Antibody recognition of the transcription factor Pcc1

The target was Pcc1 from a Candidatus Aenigmatarchaeota archaeon: MHEATLILKCSRPELVKQSLEPDIKNDETVETVLNVKNDVLEIVIKSKKLNYLKAVINSYISTVNMLEEVDKIG

The starting antibody Fv was: VH: DVQLQESGPSLVKPSQTLSLTCSVTGDPDTVLGVSWIRKFPGNRLEYMGYVDYDGDTYYNPSLKSRISITRDTSKNQYYLDLNSVTTEDTATYYCANQFEIYWGQGTLVTVSA VL: DIVLTQSPATLSVTPGNSVSLSCRASQSVGHLVHWYQQKSHESPRLLIKAAELKLSGIPSRFSGSGSGTDFTLSINSVETEDFGMYFCQQAKQKPKTFGGGTKLEIK

Computed backbone of the complex, before any changes:
């Protein structure tokens, strides 16, 4: 199993989590779990296939960016 | 940016199969799966189903014996087949990403003799 | 299926005035109502997820509230570009279902 953990700062991480969870699919191939810690959304992704892991990472980063303001100064 | 676009026939005869394609361009890696939604005359929206990135599907029970949603990963294309159509299947058909943030423009399909 | 009832069916408003659109669910959906705007000849545009989470780029005059069975979309100081259809959608239970819509039109 390949694994990635995304740590994303969110102003309203619980609402972001609630908005995404109904559309999360978990199976033998891919598992995604969302956790909230203070002002951080943690996304833990496990996948049997590395290309699936990459796709899920990219999808969640893009989606959270649409749901939160992004710091324009790096 | 990601773009979704529906294509297919605008006119289908009753009892035939309606077949549509959703093409994903721009940044297809951000699209893990596609949902199909239709809007009937009179502004009623219906969620039809989805296919995800590993080919697993969900179909609205109202359509379950007639609907098939598939994908071709090499083409970044997703397909809707609706069998045995009637005039009641006349609608604008949309594809949207997994989170329903990115939508296609929609395509009107008329079922008429 | 969870039925969503939107009211009123039509809202006539003079630009600059504020409005509230109602969406009621036949059973509790927690916070899982999304709001869409659809203008003529356009696809639906997601405004709000999970009752109150506004998407990037949505004007500040839009806000959402509610939980359980009763949900509201508020538009403060309606602008001419806001006229069109508004749909609520529940995402708690499959199949996802939509309300019948509220048409916002110029008075």
């Amino acid at each position: 199993m390949h694994e990635a953990t995304l740590i994303l700062k969110c102003s309203r991480p619980e609402l972001v989590k609630q908005s995404l969870e109904p559309d999360i699919k978990n199976d033998e191939t891919v598992e995604t779990v969302l956790n909230v810690k203070n002002d951080v959304l943690e996304i833990v992704i496990k996948s049997k296939k590395l290309n699936y892991l990459k796709a899920v990472i990219n999808s969640y980063i893009s989606t959270v960016n649409m749901l939160e303001e992004v710091d324009k100064i790096g | 940016d990601v773009q979704l676009q529906e294509s297919g026939p605008s006119l289908v005869k009753p009892s035939q199969t309606l077949s549509l394609t959703c093409s994903v361009t721009g940044d297809p890696d951000t699209v893990l799966g596609v949902s199909w939604i239709r809007k009937f005359p009179g502004n009623r929206l219906e969620y039809m189903g989805y296919v995800d990135y590993d080919g697993d599907t969900y179909y609205n029970p109202s359509l379950k014996s007639r609907i098939s949603i598939t994908r071709d990963t090499s083409k970044n294309q997703y397909y809707l087949d609706l069998n045995s159509v009637t005039t009641e299947d006349t609608a604008t058909y949309y594809c949207a990403n997994q989170f329903e943030i990115y939508w296609g423009q929609g395509t009107l399909v008329t079922v008429s003799a | 299926d969870i039925v969503l009832t939107q009211s009123p069916a039509t809202l006539s408003v003079t630009p600059g005035n504020s409005v509230s659109l109602s969406c009621r669910a036949s059973q509790s959906v927690g916070h899982l109502v999304h709001w869409y705007q659809q203008k003529s000849h356009e696809s639906p545009r997601l405004l709000i997820k999970a009752a109150e989470l506004k998407l990037s780029g949505i004007p500040s005059r839009f806000s959402g509230s509610g939980s359980g069975t009763d949900f509201t979309l508020s538009i403060n100081s309606v602008e001419t570009e806001d006229f069109g259809m508004y749909f609520c959608q529940q995402a708690k239970q499959k199949p996802k279902t939509f309300g019948g819509g509220t048409k916002l039109e110029i008075k």

The site comprised two helical stretches of the target, around L15 to S19 and N51 to M66, and neighbouring loops rich in charged residues. Numbering is sequential along each chain. All structures and effects on binding were computed, not measured. Each design was made from the best so far, called the incumbent.

1. Heavy-chain D29N and D56S were combined with light-chain L55F. Heavy-chain D29 had grazed target A55, N58 and S59, heavy-chain D56 lay near the like-charged target D27, and light-chain L55 rested on target L67. With these edits, the target was predicted to be engaged about as well as before. The serine hydrogen-bonded to target K25 and the phenylalanine met target M66, but two heavy-chain hydrogen bonds vanished, so gains and losses may have cancelled. The starting design stayed.

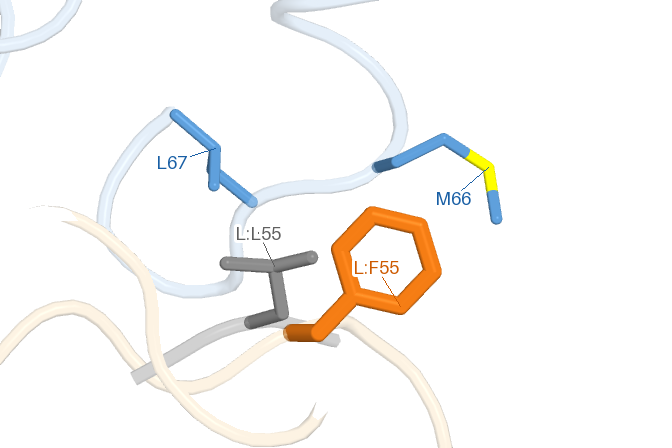
Light-chain L55F beside target M66 and L67, with the old side chain gray, the new one orange and target residues blue. Here and below, any dashes link polar atoms that lie close in one sampled model; the text goes by what most predictions agree on, which may be fewer bonds.

2. Heavy-chain D29G removed the same lightly engaged aspartate. The variant was expected to bind about as tightly as the incumbent, which was retained. Glycine only brushed target A55, suggesting that the side chain had contributed little.

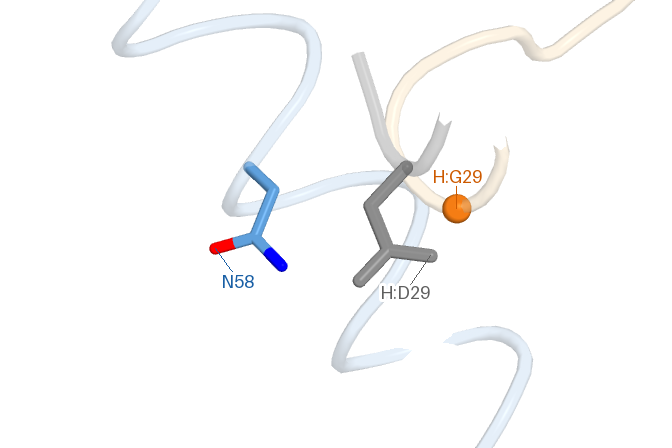
Heavy-chain D29G near target N58.

3. Heavy-chain T30S and Y53G accompanied light-chain L53F. The threonine had contacted target S59 and S62, the tyrosine target V30 and Y52, and the leucine target L15, V16 and L67. The set was a large predicted loss for binding and was dropped. No reliable complex emerged; stripping an aromatic contact or crowding the leucine's hydrophobic patch could each have contributed.

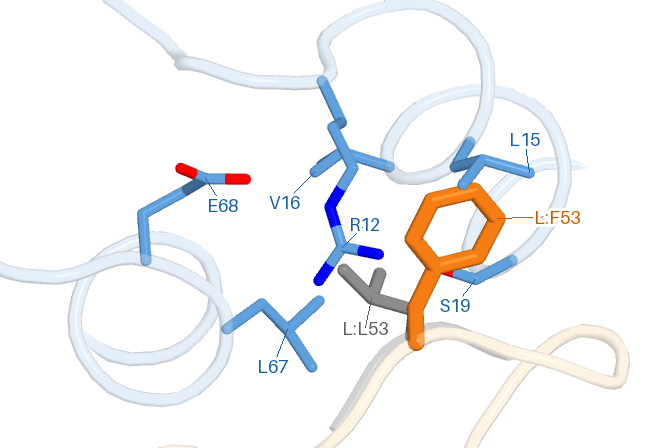
Light-chain L53F, overlaid on the earlier pose, near target L15, V16 and L67.

4. Heavy-chain D52Q and F99G came with light-chain H31N. The aspartate and histidine had only skimmed target K25 and Q18, respectively, while the phenylalanine lay against target L20, D23, Y60 and T63. With these edits, modelled engagement improved, and the design became the incumbent. The new glutamine hydrogen-bonded to target K25 and the asparagine to target Q18, and heavy-chain D29 gained a salt bridge to target K54. Glycine gave up nearly all the ring's contacts, perhaps letting the antibody settle differently, though no edit could be credited alone.

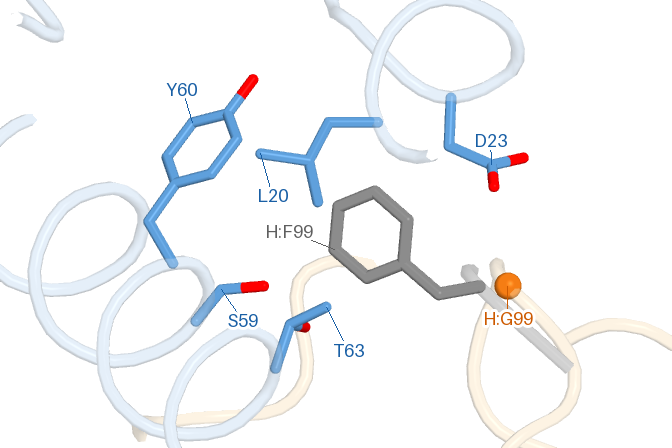
Heavy-chain F99G among target L20, D23, Y60 and T63.

5. Heavy-chain Q52L and G99T were joined by light-chain L53F. The glutamine had bonded to target K25, the glycine had grazed target D23, and the leucine had touched target L15, V16 and E69. The variant was expected to bind far more weakly and was discarded. Threonine packed against target D23, but the new leucine could not hydrogen-bond to target K25, and the phenylalanine contacted target L15 and S19 without reaching V16. The salt bridge from light-chain E52 to target R12 also broke, suggesting that the ring disturbed its loop.

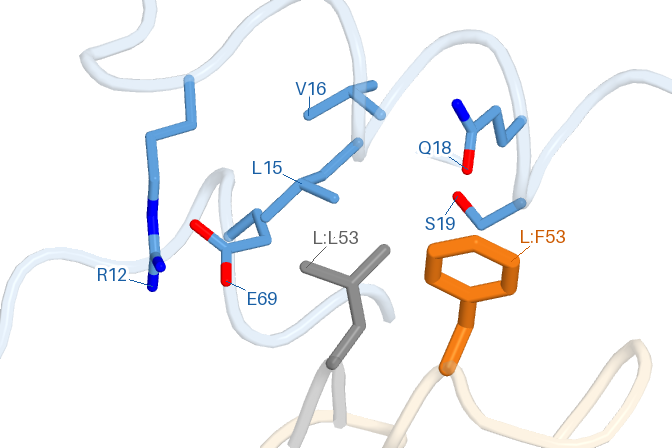
Light-chain L53F near target R12, L15, V16 and S19.

6. Light-chain L53W alone replaced the leucine lying on target L15, V16 and E69. It was a large computed loss for binding, and the leucine stayed. The antibody could not be placed with confidence. The indole was probably too bulky for this patch, so hydrophobicity alone did not seem sufficient.

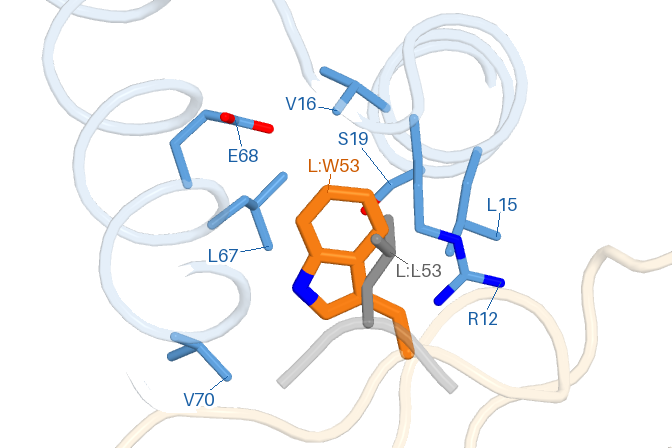
Light-chain L53W near target L15, V16 and L67.

7. Light-chain S56Y altered a residue that shared a backbone hydrogen bond with target M66. With tyrosine in place, predicted engagement was about the same, and the incumbent stood. The bond survived, as might be expected of a main-chain interaction, and the ring's added contact with target M66 brought no evident benefit.

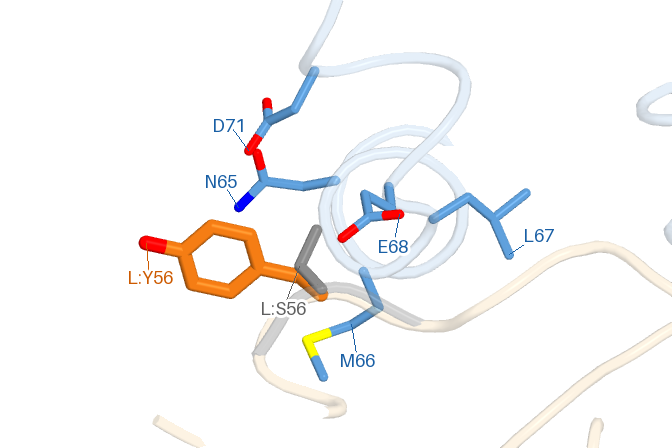
Light-chain S56Y beside target M66, L67 and E68.

8. Light-chain L53Q, K54N and K96N changed the leucine on the target L15 patch, a lysine bonded backbone to backbone with target E68, and a lysine paired with target D23. The variant was expected to bind much more weakly and was set aside. It gave no dependable pose. A polar amide on a hydrophobic patch and the removal of a salt bridge were both plausible causes.

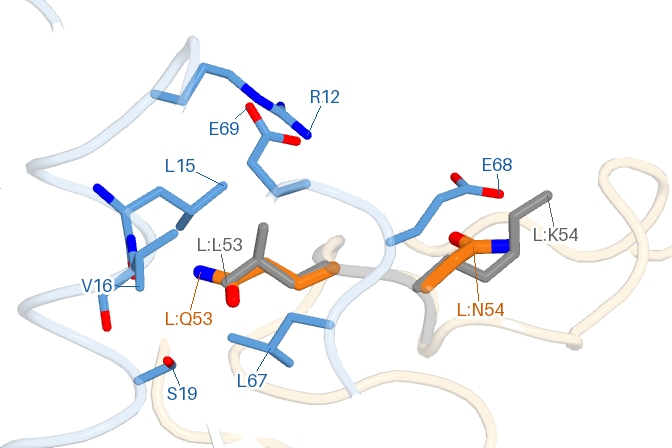
Light-chain L53Q and K54N, overlaid on the earlier pose, near target L15, V16 and E68.

9. Heavy-chain D29Y, L32M and Y53N replaced a salt bridge to target K54, a leucine on target V56, and a tyrosine against target K25, Y52 and V56. Together they were a predicted loss for binding and were not kept. Methionine reached target K25, V56 and S59, but the new tyrosine found no stable partner and the asparagine merely skimmed target A55. The lost ion pair and aromatic packing probably outweighed the methionine's reach.

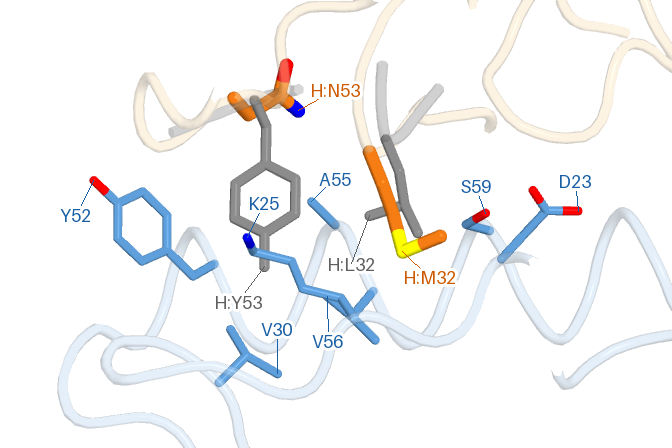
Heavy-chain L32M and Y53N near target K25, Y52, A55 and V56.

10. Heavy-chain D29N was combined with light-chain L53H and K54L, at positions touching target K54, the target L15 patch and target E68, respectively. With these edits, modelled engagement was far worse, and the incumbent remained. No trustworthy complex formed. A polar ring may have suited the patch poorly, although two charges were removed as well.

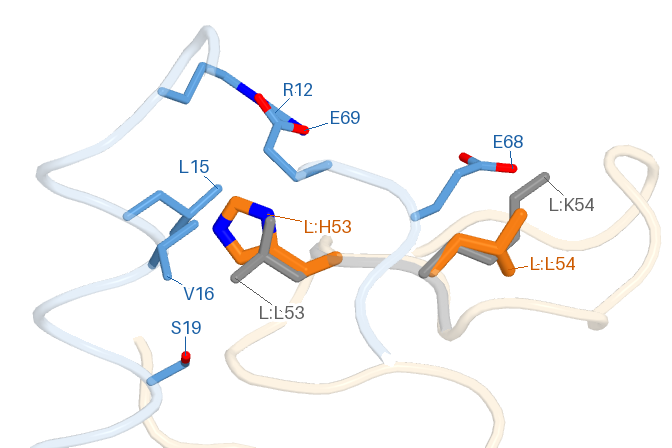
Light-chain L53H and K54L, overlaid on the earlier pose, near target L15, V16 and E68.

11. Heavy-chain L32F came with light-chain N31T and L53I. The heavy-chain leucine had touched target V56, the asparagine had bonded to target Q18, and the light-chain leucine had met target L15, V16 and E69. The variant was expected to bind more tightly and became the incumbent. Phenylalanine spread across target K25, A55 and V56, threonine kept the hydrogen bond, and isoleucine traded target V16 for L67. Broader heavy-chain packing was a plausible reason, though the edits were not separated.

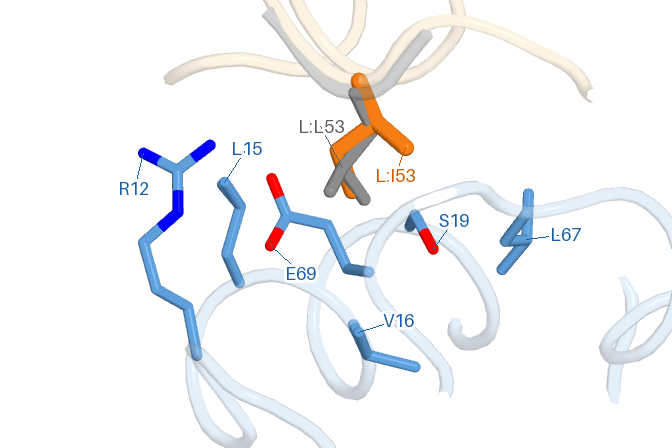
Light-chain L53I near target L15, V16, L67 and E69.

12. Heavy-chain F32R and D54E accompanied light-chain L55S. The phenylalanine had covered target K25, A55 and V56, the aspartate had contacted target K25, T29 and Y52 close to D27, and the leucine had rested on target M66. The set was a large predicted loss for binding and was rejected. The pose became uncertain, perhaps because two hydrophobic contacts were given up and arginine was brought next to target K25.

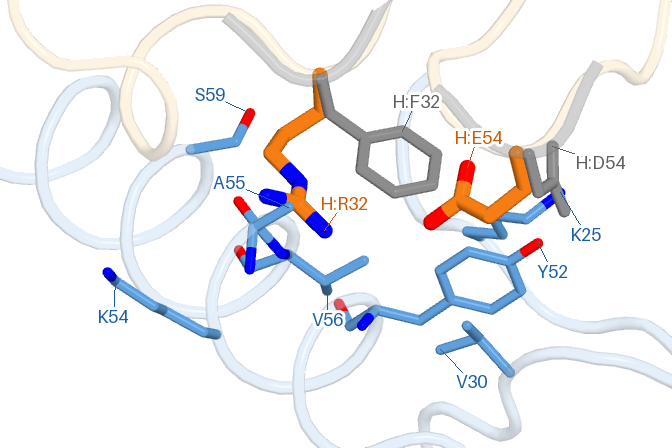
Heavy-chain F32R and D54E, overlaid on the earlier pose, near target K25, Y52 and V56.

13. Heavy-chain D54R and I101K were paired with light-chain L32Y. The aspartate had formed a salt bridge with target K25, the isoleucine had lain on target T63 and M66, and the leucine on target P22. With these edits, computed engagement was far poorer, and none was kept. No convincing arrangement was found. Charge reversal beside target K25 or a lysine against target M66 may have been responsible.

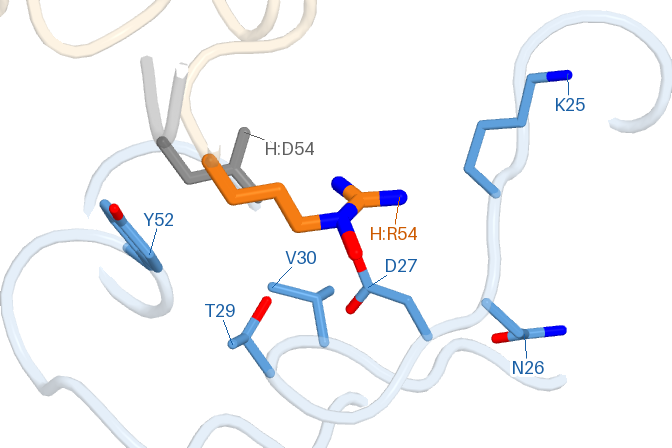
Heavy-chain D54R near target K25, D27, T29 and Y52.

14. Heavy-chain Q52D and I101T came with light-chain I53L. The glutamine had bonded to and packed against target K25, the heavy-chain isoleucine had touched target T63 and M66, and the light-chain one target L15, L67 and E69. The variant was expected to bind far more weakly and was dropped. Aspartate formed a salt bridge with target K25 and leucine regained target V16, but threonine lost target T63. Heavy-chain F32 left target K25 and V56, and heavy-chain Y102 lost its bond to target S62, suggesting that the heavy chain had shifted unfavorably.

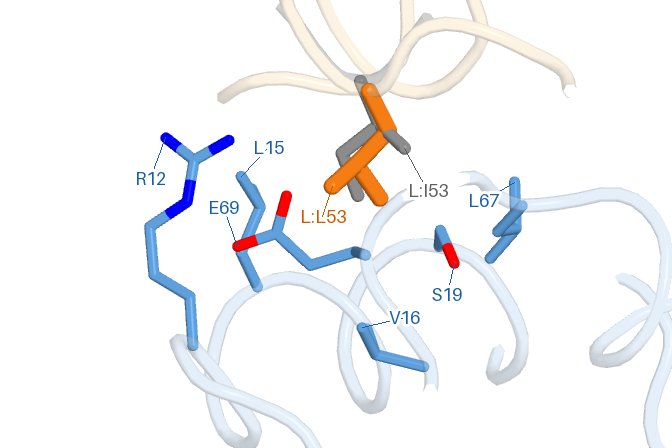
Light-chain I53L near target L15, V16, L67 and E69.

15. Light-chain I53L alone replaced the isoleucine on target L15, L67 and E69. It was a predicted gain for binding and was adopted. Leucine touched target V16 instead of L67, its branching apparently fitting better. This implicated the heavy-chain edits in design 14, and pointed to heavy-chain L32F, light-chain N31T or both as the gain in design 11.

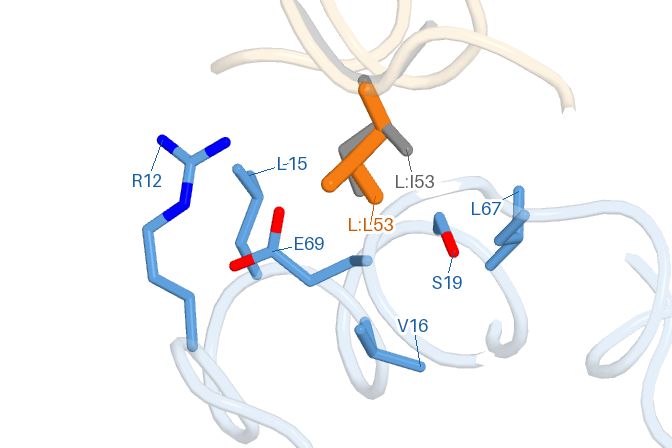
Light-chain I53L among target R12, L15, V16 and E69.

Design 15 was the best overall, carrying heavy-chain L32F, D52Q and F99G and light-chain H31T. It was predicted to bind far better than the start, with moderate confidence in the modelled interface.

Its sequence was: VH: DVQLQESGPSLVKPSQTLSLTCSVTGDPDTVFGVSWIRKFPGNRLEYMGYVQYDGDTYYNPSLKSRISITRDTSKNQYYLDLNSVTTEDTATYYCANQGEIYWGQGTLVTVSA VL: DIVLTQSPATLSVTPGNSVSLSCRASQSVGTLVHWYQQKSHESPRLLIKAAELKLSGIPSRFSGSGSGTDFTLSINSVETEDFGMYFCQQAKQKPKTFGGGTKLEIK

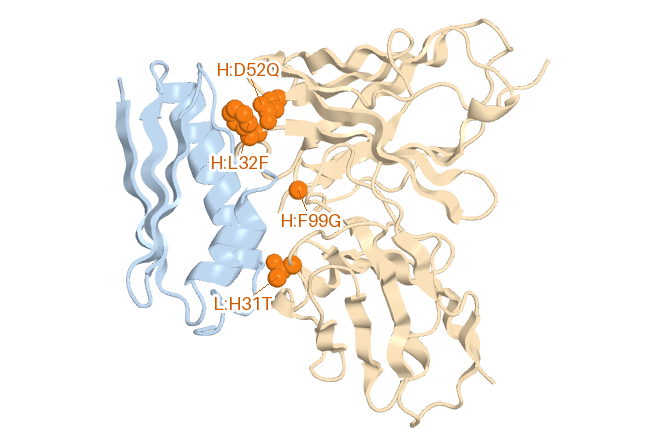
The final complex, with the target pale blue, the binder pale orange and side chains differing from the start as orange spheres.

The predictions most clearly favored leucine at light-chain 53, against target L15 and V16. Isoleucine was weaker, tryptophan far weaker, and every design with another ring or a polar residue there fared badly. On evidence from combined edits, they favored phenylalanine at heavy-chain 32 over target A55 and V56, tyrosine at heavy-chain 53 against target Y52, isoleucine at heavy-chain 101 on target T63 and M66, and glycine at heavy-chain 99. The favored polar partners were heavy-chain Q52 and D54 for target K25, light-chain T31 for target Q18, and light-chain K96 for target D23. Light-chain 56, bound through its backbone, accepted serine or tyrosine. The changes to avoid appeared to be extra bulk over target L15, positive charge beside target K25, and polar replacements at the hydrophobic contacts.